A tyrosine stands out from one helix of the Holliday junction resolvase from Bacillota, with a methionine and a leucine about a turn away on either side. This patch, edged by charged side chains and a nearby strand, is the site for our binder, a 125-residue nanobody. Everything said here about structures and binding comes from computer predictions, not from measurement.

Target sequence: MVEFTIHGELPNLNEIIAVSKKHWSSYSRMKKTYTHLVKLHARNLPKIEQADFEITWYCKDRRQDKDNVIAGQKFIFDGLVDAGVLINDGWSQIGDIKHTFEVDKKNPRVEVRIEEVS

Starting nanobody: QVQLVESGGGSVQAGGSLRLSCAASGNTDDIFAMGWFRQGPGKEREGVASIIPALDKTYYTDSVKGRFTISQDNAKNTIYLQMNSLKPEDTAMYFCAGIVLNLPDFLDPSLYDYWGRGTQVTVSS

Modelled complex:
């Protein structure tokens, strides 16, 4: 079992949509920025062939619906692939994904637990 | 790394305006957020305004809200600070700063990794 923490908040669905409406390159820049952020937090993780994931979202408050918040998982998997932890984010590599939600106004973050499937 | 170069400082009378620019070069893909900080004579460095370029999300210290505007030109990796209705209290060395990691407080200077050399702003009464 492997885990890492991404400090701060990832973009939610509303933010992704708003950025995508601005300019043709705006989403690509957002994806690159947040993929890189996740890669930096995952840089020391071992290679994993297949795993189940538990993602705990520590939100600043409860204003965003949970389905909006979980859109940010896109950048988690993109970052793990870019870091070389996963070879890709397909059905063979990603098993079950569980989402848990907490509030921590002082220390918003995303905690990712990775349970390797042997 | 990352190099940050400020420009646009100078002297103006109270009520005047200035526009600061900060151009980032080097490994700019590493930059998550950028901001403007200032240090007046005998004072500690304080946050003025900051931006997360990927979200176009901005933050301001209370004393400059309504007077200063941070903005960006993504194609040039440049941020700006438009300073209007300047007061003598705004006199300071203004620094551009950048950070590679997401922060809980984007106006806290102790959390920023990269710093420019600064540009002087002097507001006379």
């Amino acid at each position: 079992m492997v885990e890492f923490t991404i400090h701060g908040e990832l973009p939610n669905l509303n933010e992704i949509i708003a950025v995508s409406k601005k300019h043709w390159s705006s989403y690509s820049r957002m994806k690159k920025t947040y993929t890189h952020l996740v890669k930096l937090h995952a840089r020391n993780l071992p290679k994993i062939e297949q795993a189940d994931f538990e993602i705990t979202w520590y939100c600043k408050d409860r204003r965003q619906d949970k389905d909006n918040v979980i859109a940010g998982q896109k950048f988690i998997f993109d970052g793990l692939v870019d870091a070389g932890v996963l070879i890709n984010d397909g059905w063979s590599q990603i098993g079950d994904i569980k989402h848990t939600f907490e509030v921590d106004k002082k220390n918003p973050r995303v905690e990712v637990r990775i349970e390797e499937v042997s | 790394q990352v190099q940050l170069v400020e420009s646009g400082g100078g002297s103006v009378q109270a009520g005047g305006s200035l526009r600061l620019s900060c151009a980032a070069s080097g490994n700019t893909d590493d930059i998550f957020a950028m901001g403007w900080f200032r240090q007046g004579p005998g004072k500690e460095r304080e946050g003025v305004a900051s931006i997360i370029p990927a979200l176009d999300k901005t933050y301001y210290t209370d004393s400059v809200k309504g007077r200063f505007t941070i903005s960006q030109d993504n194609a040039k990796n440049t941020i700006y600070l438009q300073m209007n209705s300047l007061k003598p209290e705004d006199t300071a060395m203004y620094f551009c700063a950048g950070i590679v990691l997401n922060l809980p407080d984007f106006l806290d200077p102790s959390l920023y990794d990269y710093w420019g050399r600064g540009t002087q702003v002097t507001v006379s009464s």

Numbering runs sequentially along each chain rather than following an antibody scheme. Each round mutates the binder and compares the result with the reference, the best design up to that point.

## Round 1: Position 55

Problem: What does Leu55Asp, in CDR2, do to binding?

Solution: Binding is predicted to weaken. In the reference, Leu55 rests against the target's Met30 and Tyr34, while the aspartate variant cannot be placed reliably. A charged group is probably a poor partner for that greasy surface, since it must shed water and gets little in return.

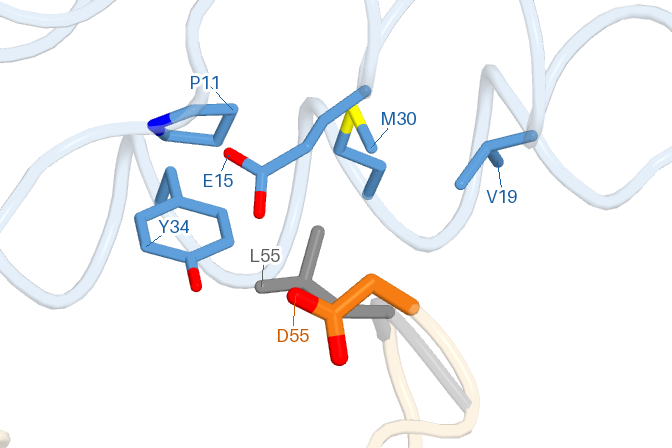
Leu55Asp laid onto the earlier pose near target Met30 and Tyr34, with the old side chain gray, the new one orange and target residues blue. Throughout, dashed lines are the polar contacts of just the one model drawn; only those that persist from model to model count as bonds in the text.

## Round 2: Position 102

Problem: Suppose someone claims that Asn102Leu, in CDR3, makes a better binder. Do you agree?

Solution: Disagree; it is predicted to bind far worse. Asn102 hydrogen-bonds to the backbone of target His7 and Glu9 and lies against His7, Gly8 and Leu37. Leucine is similar in size, but its side chain cannot form hydrogen bonds. The variant's pose is uncertain, so the loss of those bonds is an inferred cause.

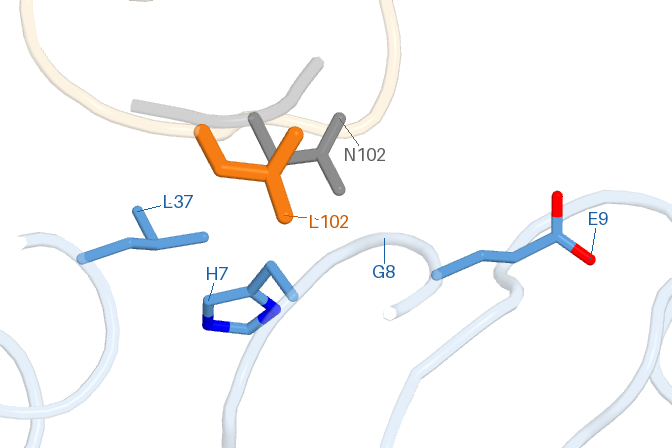
Asn102Leu beside target His7, Gly8, Glu9 and Leu37.

## Round 3: Positions 32 and 102

Problem: In short, what is the expected effect of Phe32Leu with Asn102Thr?

Solution: They are expected to diminish binding greatly. The binder's Phe32, in CDR1, normally covers target Thr33, Tyr34 and Leu37, and no dependable pose emerges for the variant. Threonine is polar, but may be too short to reach the backbone as Asn102 does. With both positions changed, we cannot divide the blame.

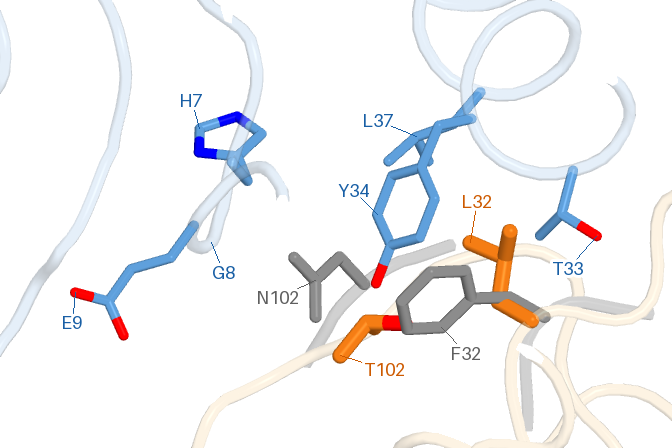
Asn102Thr and Phe32Leu laid onto the earlier pose near target His7, Glu9, Tyr34 and Leu37.

## Round 4: Positions 56 and 103

Problem: What consequence do Asp56Trp and Leu103Asp have for binding?

Solution: Predicted binding becomes stronger, and this variant is the new reference. In CDR2, Asp56 trades its salt bridge with target Lys22 for a tryptophan lying against the same residue. Lysine has a long hydrocarbon stem, which can suit a broad aromatic ring.

Position 103, in CDR3, has no lasting contact with the target before or after. Elsewhere, the binder's Gln72 gains a hydrogen bond to target Arg29, and Asn102 slips off target Gly8. Neither mutation can take sole credit.

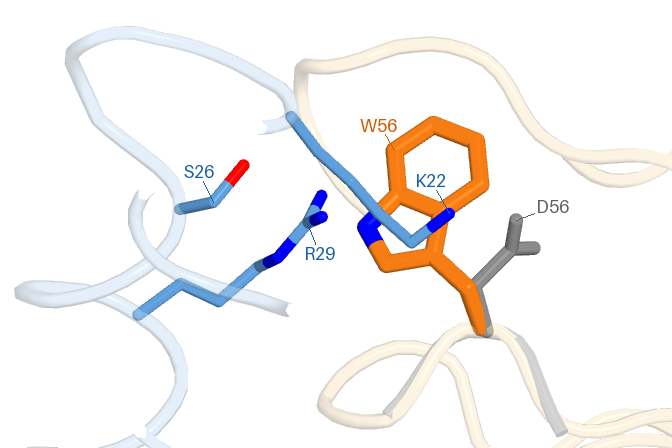
Asp56Trp with target Lys22, Ser26 and Arg29.

## Round 5: Positions 29 and 99

Problem: The claim is that Asp29Leu with Ile99Arg beats the reference. Agree or disagree?

Solution: Agree; it is predicted to bind better and becomes the reference. Asp29, in CDR1, forms a salt bridge with target Lys32, whereas leucine nestles against both Lys32 and His36. Exposed salt bridges compete with water, so nonpolar cover may be worth more here.

Neither isoleucine nor arginine at CDR3 position 99 keeps steady contact with the target, though an indirect effect is possible. The binder's Asn102 also shows a renewed hydrogen bond to the target's His7 backbone.

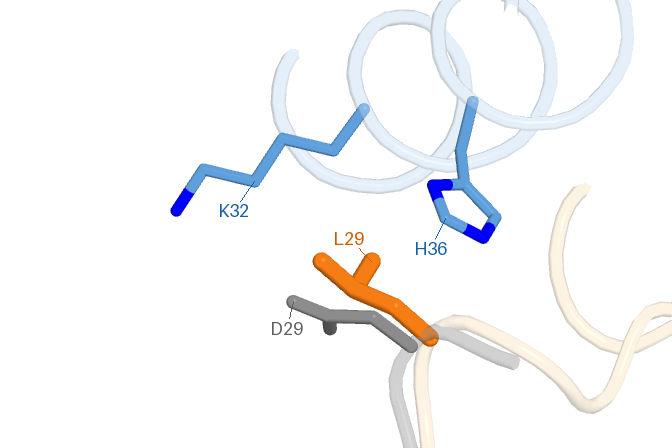
Asp29Leu beside target Lys32 and His36.

## Round 6: Positions 29 and 55

Problem: What should we expect from Leu29Ile with Leu55Asn?

Solution: Expect diminished binding, so the reference stays. Isoleucine, which branches closer to the backbone, keeps contact with target His36 but loses Lys32. Leu55, by now resting on target Pro11, Glu15 and Tyr34, gives way to an asparagine that only hydrogen-bonds to Tyr34.

The bond from binder Gln72 to target Arg29 disappears too, as does a like-charge approach between binder Lys57 and target Lys60. Thinner packing at either mutated position could explain the decline.

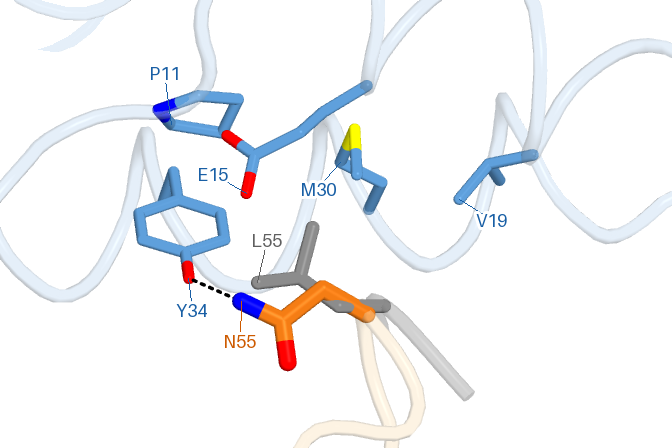
Leu55Asn among target Pro11, Glu15, Val19, Met30 and Tyr34.

## Round 7: Positions 29 and 56

Problem: How does binding respond to Leu29Asp and Trp56Asp?

Solution: Binding weakens in the model. The aspartates restore the original salt bridges to target Lys32 and Lys22, at the cost of Leu29's contact with target His36 and the tryptophan's ring against Lys22. The binder still carries Arg99 and Asp103, so this comparison suggests that at least one of Leu29 and Trp56 earns its place.

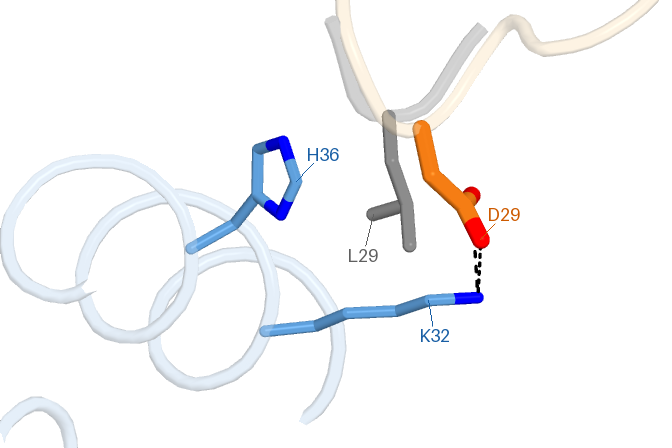
Leu29Asp beside target Lys32 and His36.

## Round 8: Positions 30 and 102

Problem: Asp30His with Asn102Phe is said to improve on the reference. Do you agree?

Solution: Disagree; the prediction is much worse. In the reference, Asp30 in CDR1 hydrogen-bonds to target His36, and Asn102 holds the backbone of target His7 and Glu9. Both small polar groups give way to rings, and the variant finds no convincing placement. Either substitution could be responsible.

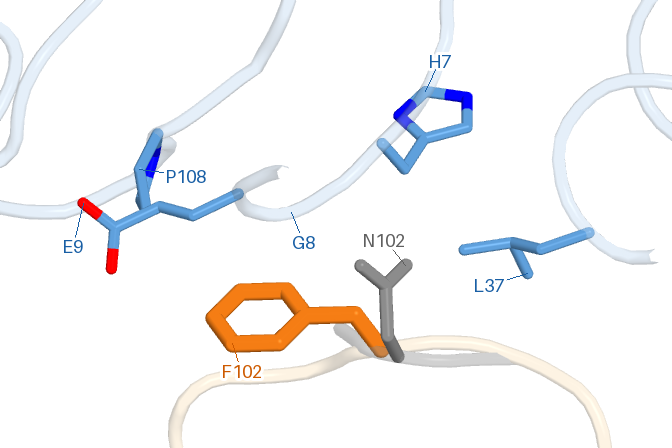
Asn102Phe laid onto the earlier pose near target His7, Glu9, Leu37 and Pro108.

## Round 9: Position 30

Problem: Briefly, what effect should Asp30Ala have?

Solution: It is expected to reduce binding sharply. The hydrogen bond from Asp30 to target His36 is gone, and alanine only grazes the histidine. Because this mutation comes alone, it is good evidence that the aspartate matters, probably as a well-placed hydrogen-bond partner.

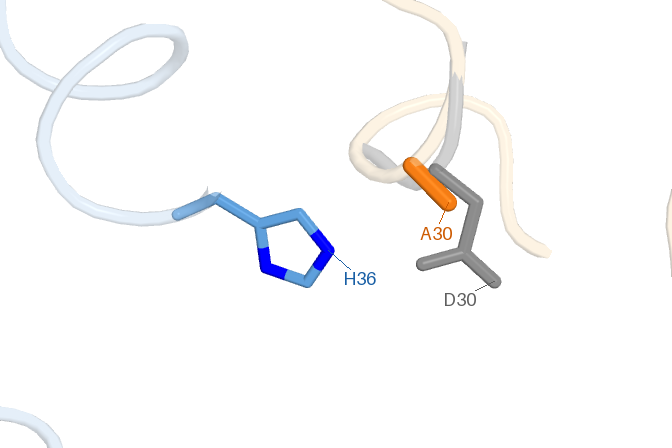
Asp30Ala next to target His36.

## Round 10: Positions 29 and 102

Problem: What happens to binding with Leu29His and Asn102Gln?

Solution: Predicted binding becomes far weaker, and the pose is too uncertain to read. Histidine puts a polar ring where Leu29 covers target Lys32 and His36. Glutamine keeps asparagine's amide but adds a carbon, which may spoil its alignment with the target's His7 and Glu9 backbone. These effects cannot be separated here.

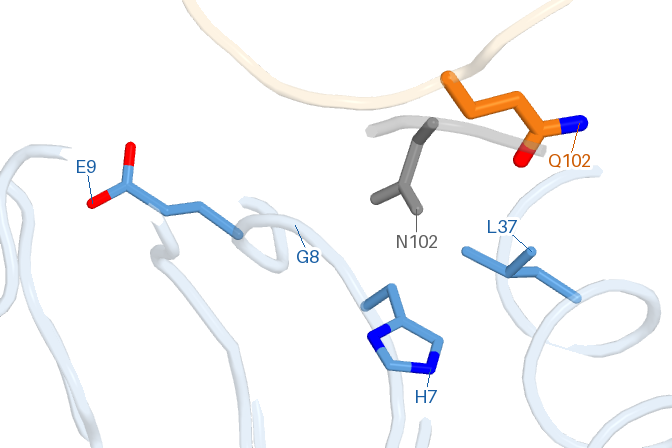
Asn102Gln beside target His7, Gly8, Glu9 and Leu37.

## Round 11: Positions 101 and 102

Problem: Leu101His with Asn102Leu gives a better binder: agree or disagree?

Solution: Disagree; it is modelled to bind worse. Leu101, in CDR3, only brushes target Leu37 and His41, and histidine makes no consistent contact. Leu102 settles against target Tyr34 and Leu37, but the backbone hydrogen bonds are lost, and the new packing apparently fails to repay them. Binder Lys57 no longer sits close to target Lys60, yet the variant still falls short.

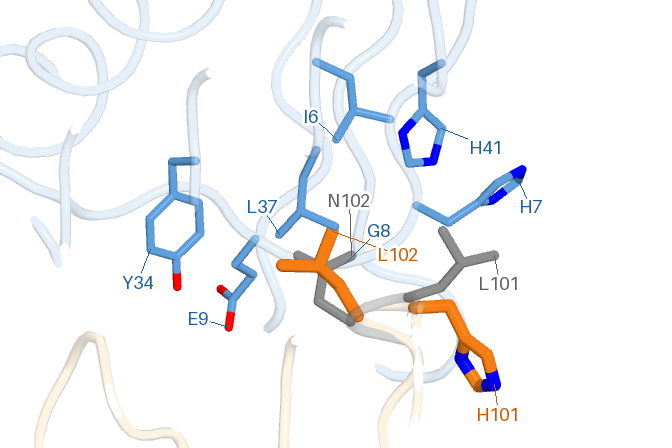
Asn102Leu and Leu101His near target His7, Glu9, Tyr34, Leu37 and His41.

## Round 12: Positions 101 and 102 again

Problem: What is expected of Leu101Ile with Asn102Met?

Solution: A large drop in binding is expected. Ile101 has no steady partner, while Met102 spreads over target His7, Tyr34 and Leu37 without the asparagine's hydrogen bonds. The binder's Phe32 loses target Thr33, and Lys57 again leaves the vicinity of target Lys60. Every variant lacking Asn102 so far has scored below its reference, which suggests that the position needs a precise polar fit.

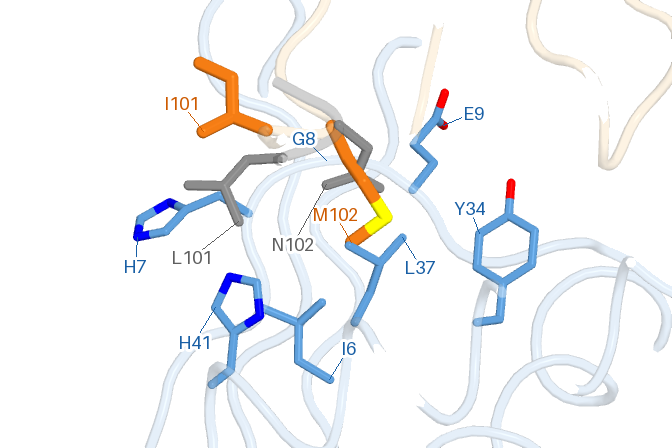
Asn102Met and Leu101Ile near target His7, Glu9, Tyr34, Leu37 and His41.

## Round 13: Position 55 again

Problem: What consequence does Leu55Lys have for binding?

Solution: Computed binding becomes weaker. Lysine forms a salt bridge with target Glu15 but gives up the leucine's packing on Pro11, Glu15 and Tyr34. Acidic, neutral polar and basic replacements have now all appeared in losing variants, so this spot probably prefers a nonpolar side chain.

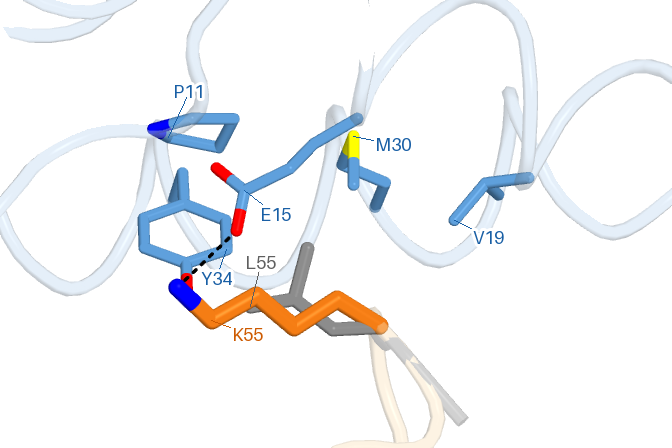
Leu55Lys among target Pro11, Glu15, Val19, Met30 and Tyr34.

## Round 14: Positions 32 and 55

Problem: The claim is that Phe32Tyr with Leu55Asn outperforms the reference. Do you agree?

Solution: Disagree; it is predicted to bind much worse. Tyr32 keeps the contacts with target Thr33, Tyr34 and Leu37, and both new side chains hydrogen-bond to Tyr34. However, Leu55's packing is gone, and the binder loses its links from Leu29 to target His36, from Gln72 to target Arg29 and from Asn102 to the target's Glu9 backbone. The pair may nudge the whole nanobody out of position.

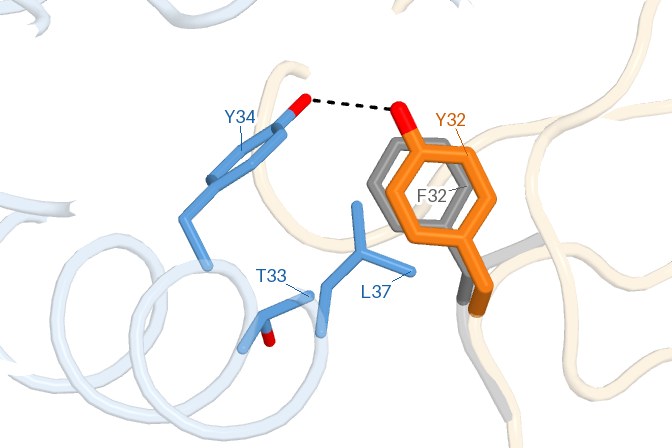
Phe32Tyr against target Thr33, Tyr34 and Leu37.

## Round 15: Position 32

Problem: What is the expected effect of Phe32Leu by itself?

Solution: It is expected to enhance binding, and the variant becomes the reference. Leucine keeps target Tyr34 but lets go of Thr33 and Leu37. Meanwhile, the binder's Leu55 regains target Met30, and Gln72 loses its bond to target Arg29.

The contacts alone do not explain the gain, though a smaller side chain may let neighboring loops settle better. In hindsight, Asn102Thr is the likelier culprit in round 3, although that reference was different.

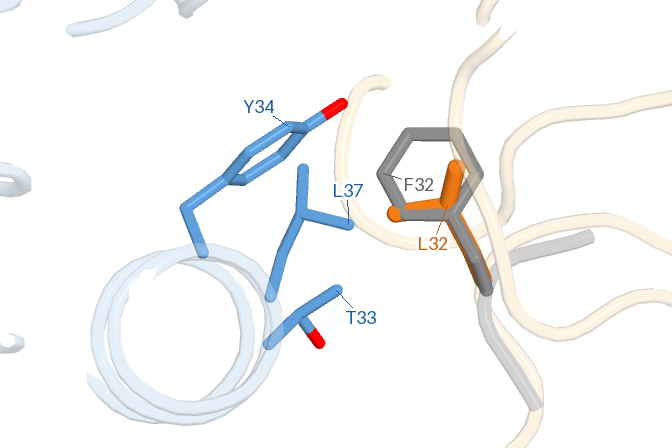
Phe32Leu with target Thr33, Tyr34 and Leu37.

## The resulting design

The best design overall comes from round 15 and carries Asp29Leu, Phe32Leu, Asp56Trp, Ile99Arg and Leu103Asp. It is predicted to bind far better than the starting nanobody, with a confidently modelled interface.

Final nanobody: QVQLVESGGGSVQAGGSLRLSCAASGNTLDILAMGWFRQGPGKEREGVASIIPALWKTYYTDSVKGRFTISQDNAKNTIYLQMNSLKPEDTAMYFCAGRVLNDPDFLDPSLYDYWGRGTQVTVSS

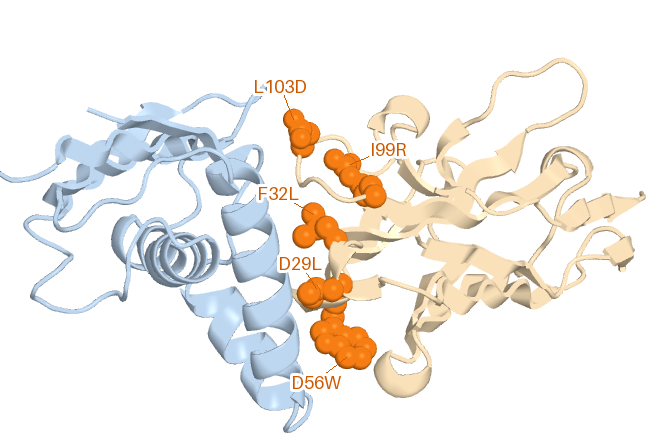
The whole final complex, with the target pale blue, the binder pale orange and side chains that differ from the start as orange spheres.

## What this target wants

The predictions favor small polar anchors at binder positions 102 and 30: asparagine for the backbone of target His7 and Glu9, and aspartate for target His36. Around target Tyr34 they favor nonpolar packing, with leucine at 55, which also reaches Pro11 and Met30, and the compact leucine at 32.

Against target Lys32 and Lys22, Leu29 and Trp56 are preferred as a pair over salt-bridging aspartates. Arg99 and Asp103 arrive alongside them and are never tested alone, though Asp103 ends up against target His7.

Other binder contacts go unchallenged: Ala54 on target Met30 and Thr33, Lys57 paired with Glu15, framework Asn74 bonded to Arg29, and Pro104 on Pro108.

The predictions argue against replacing Asn102 or Asp30, and against putting a polar or charged group at 55, even one that offers a new hydrogen bond or salt bridge.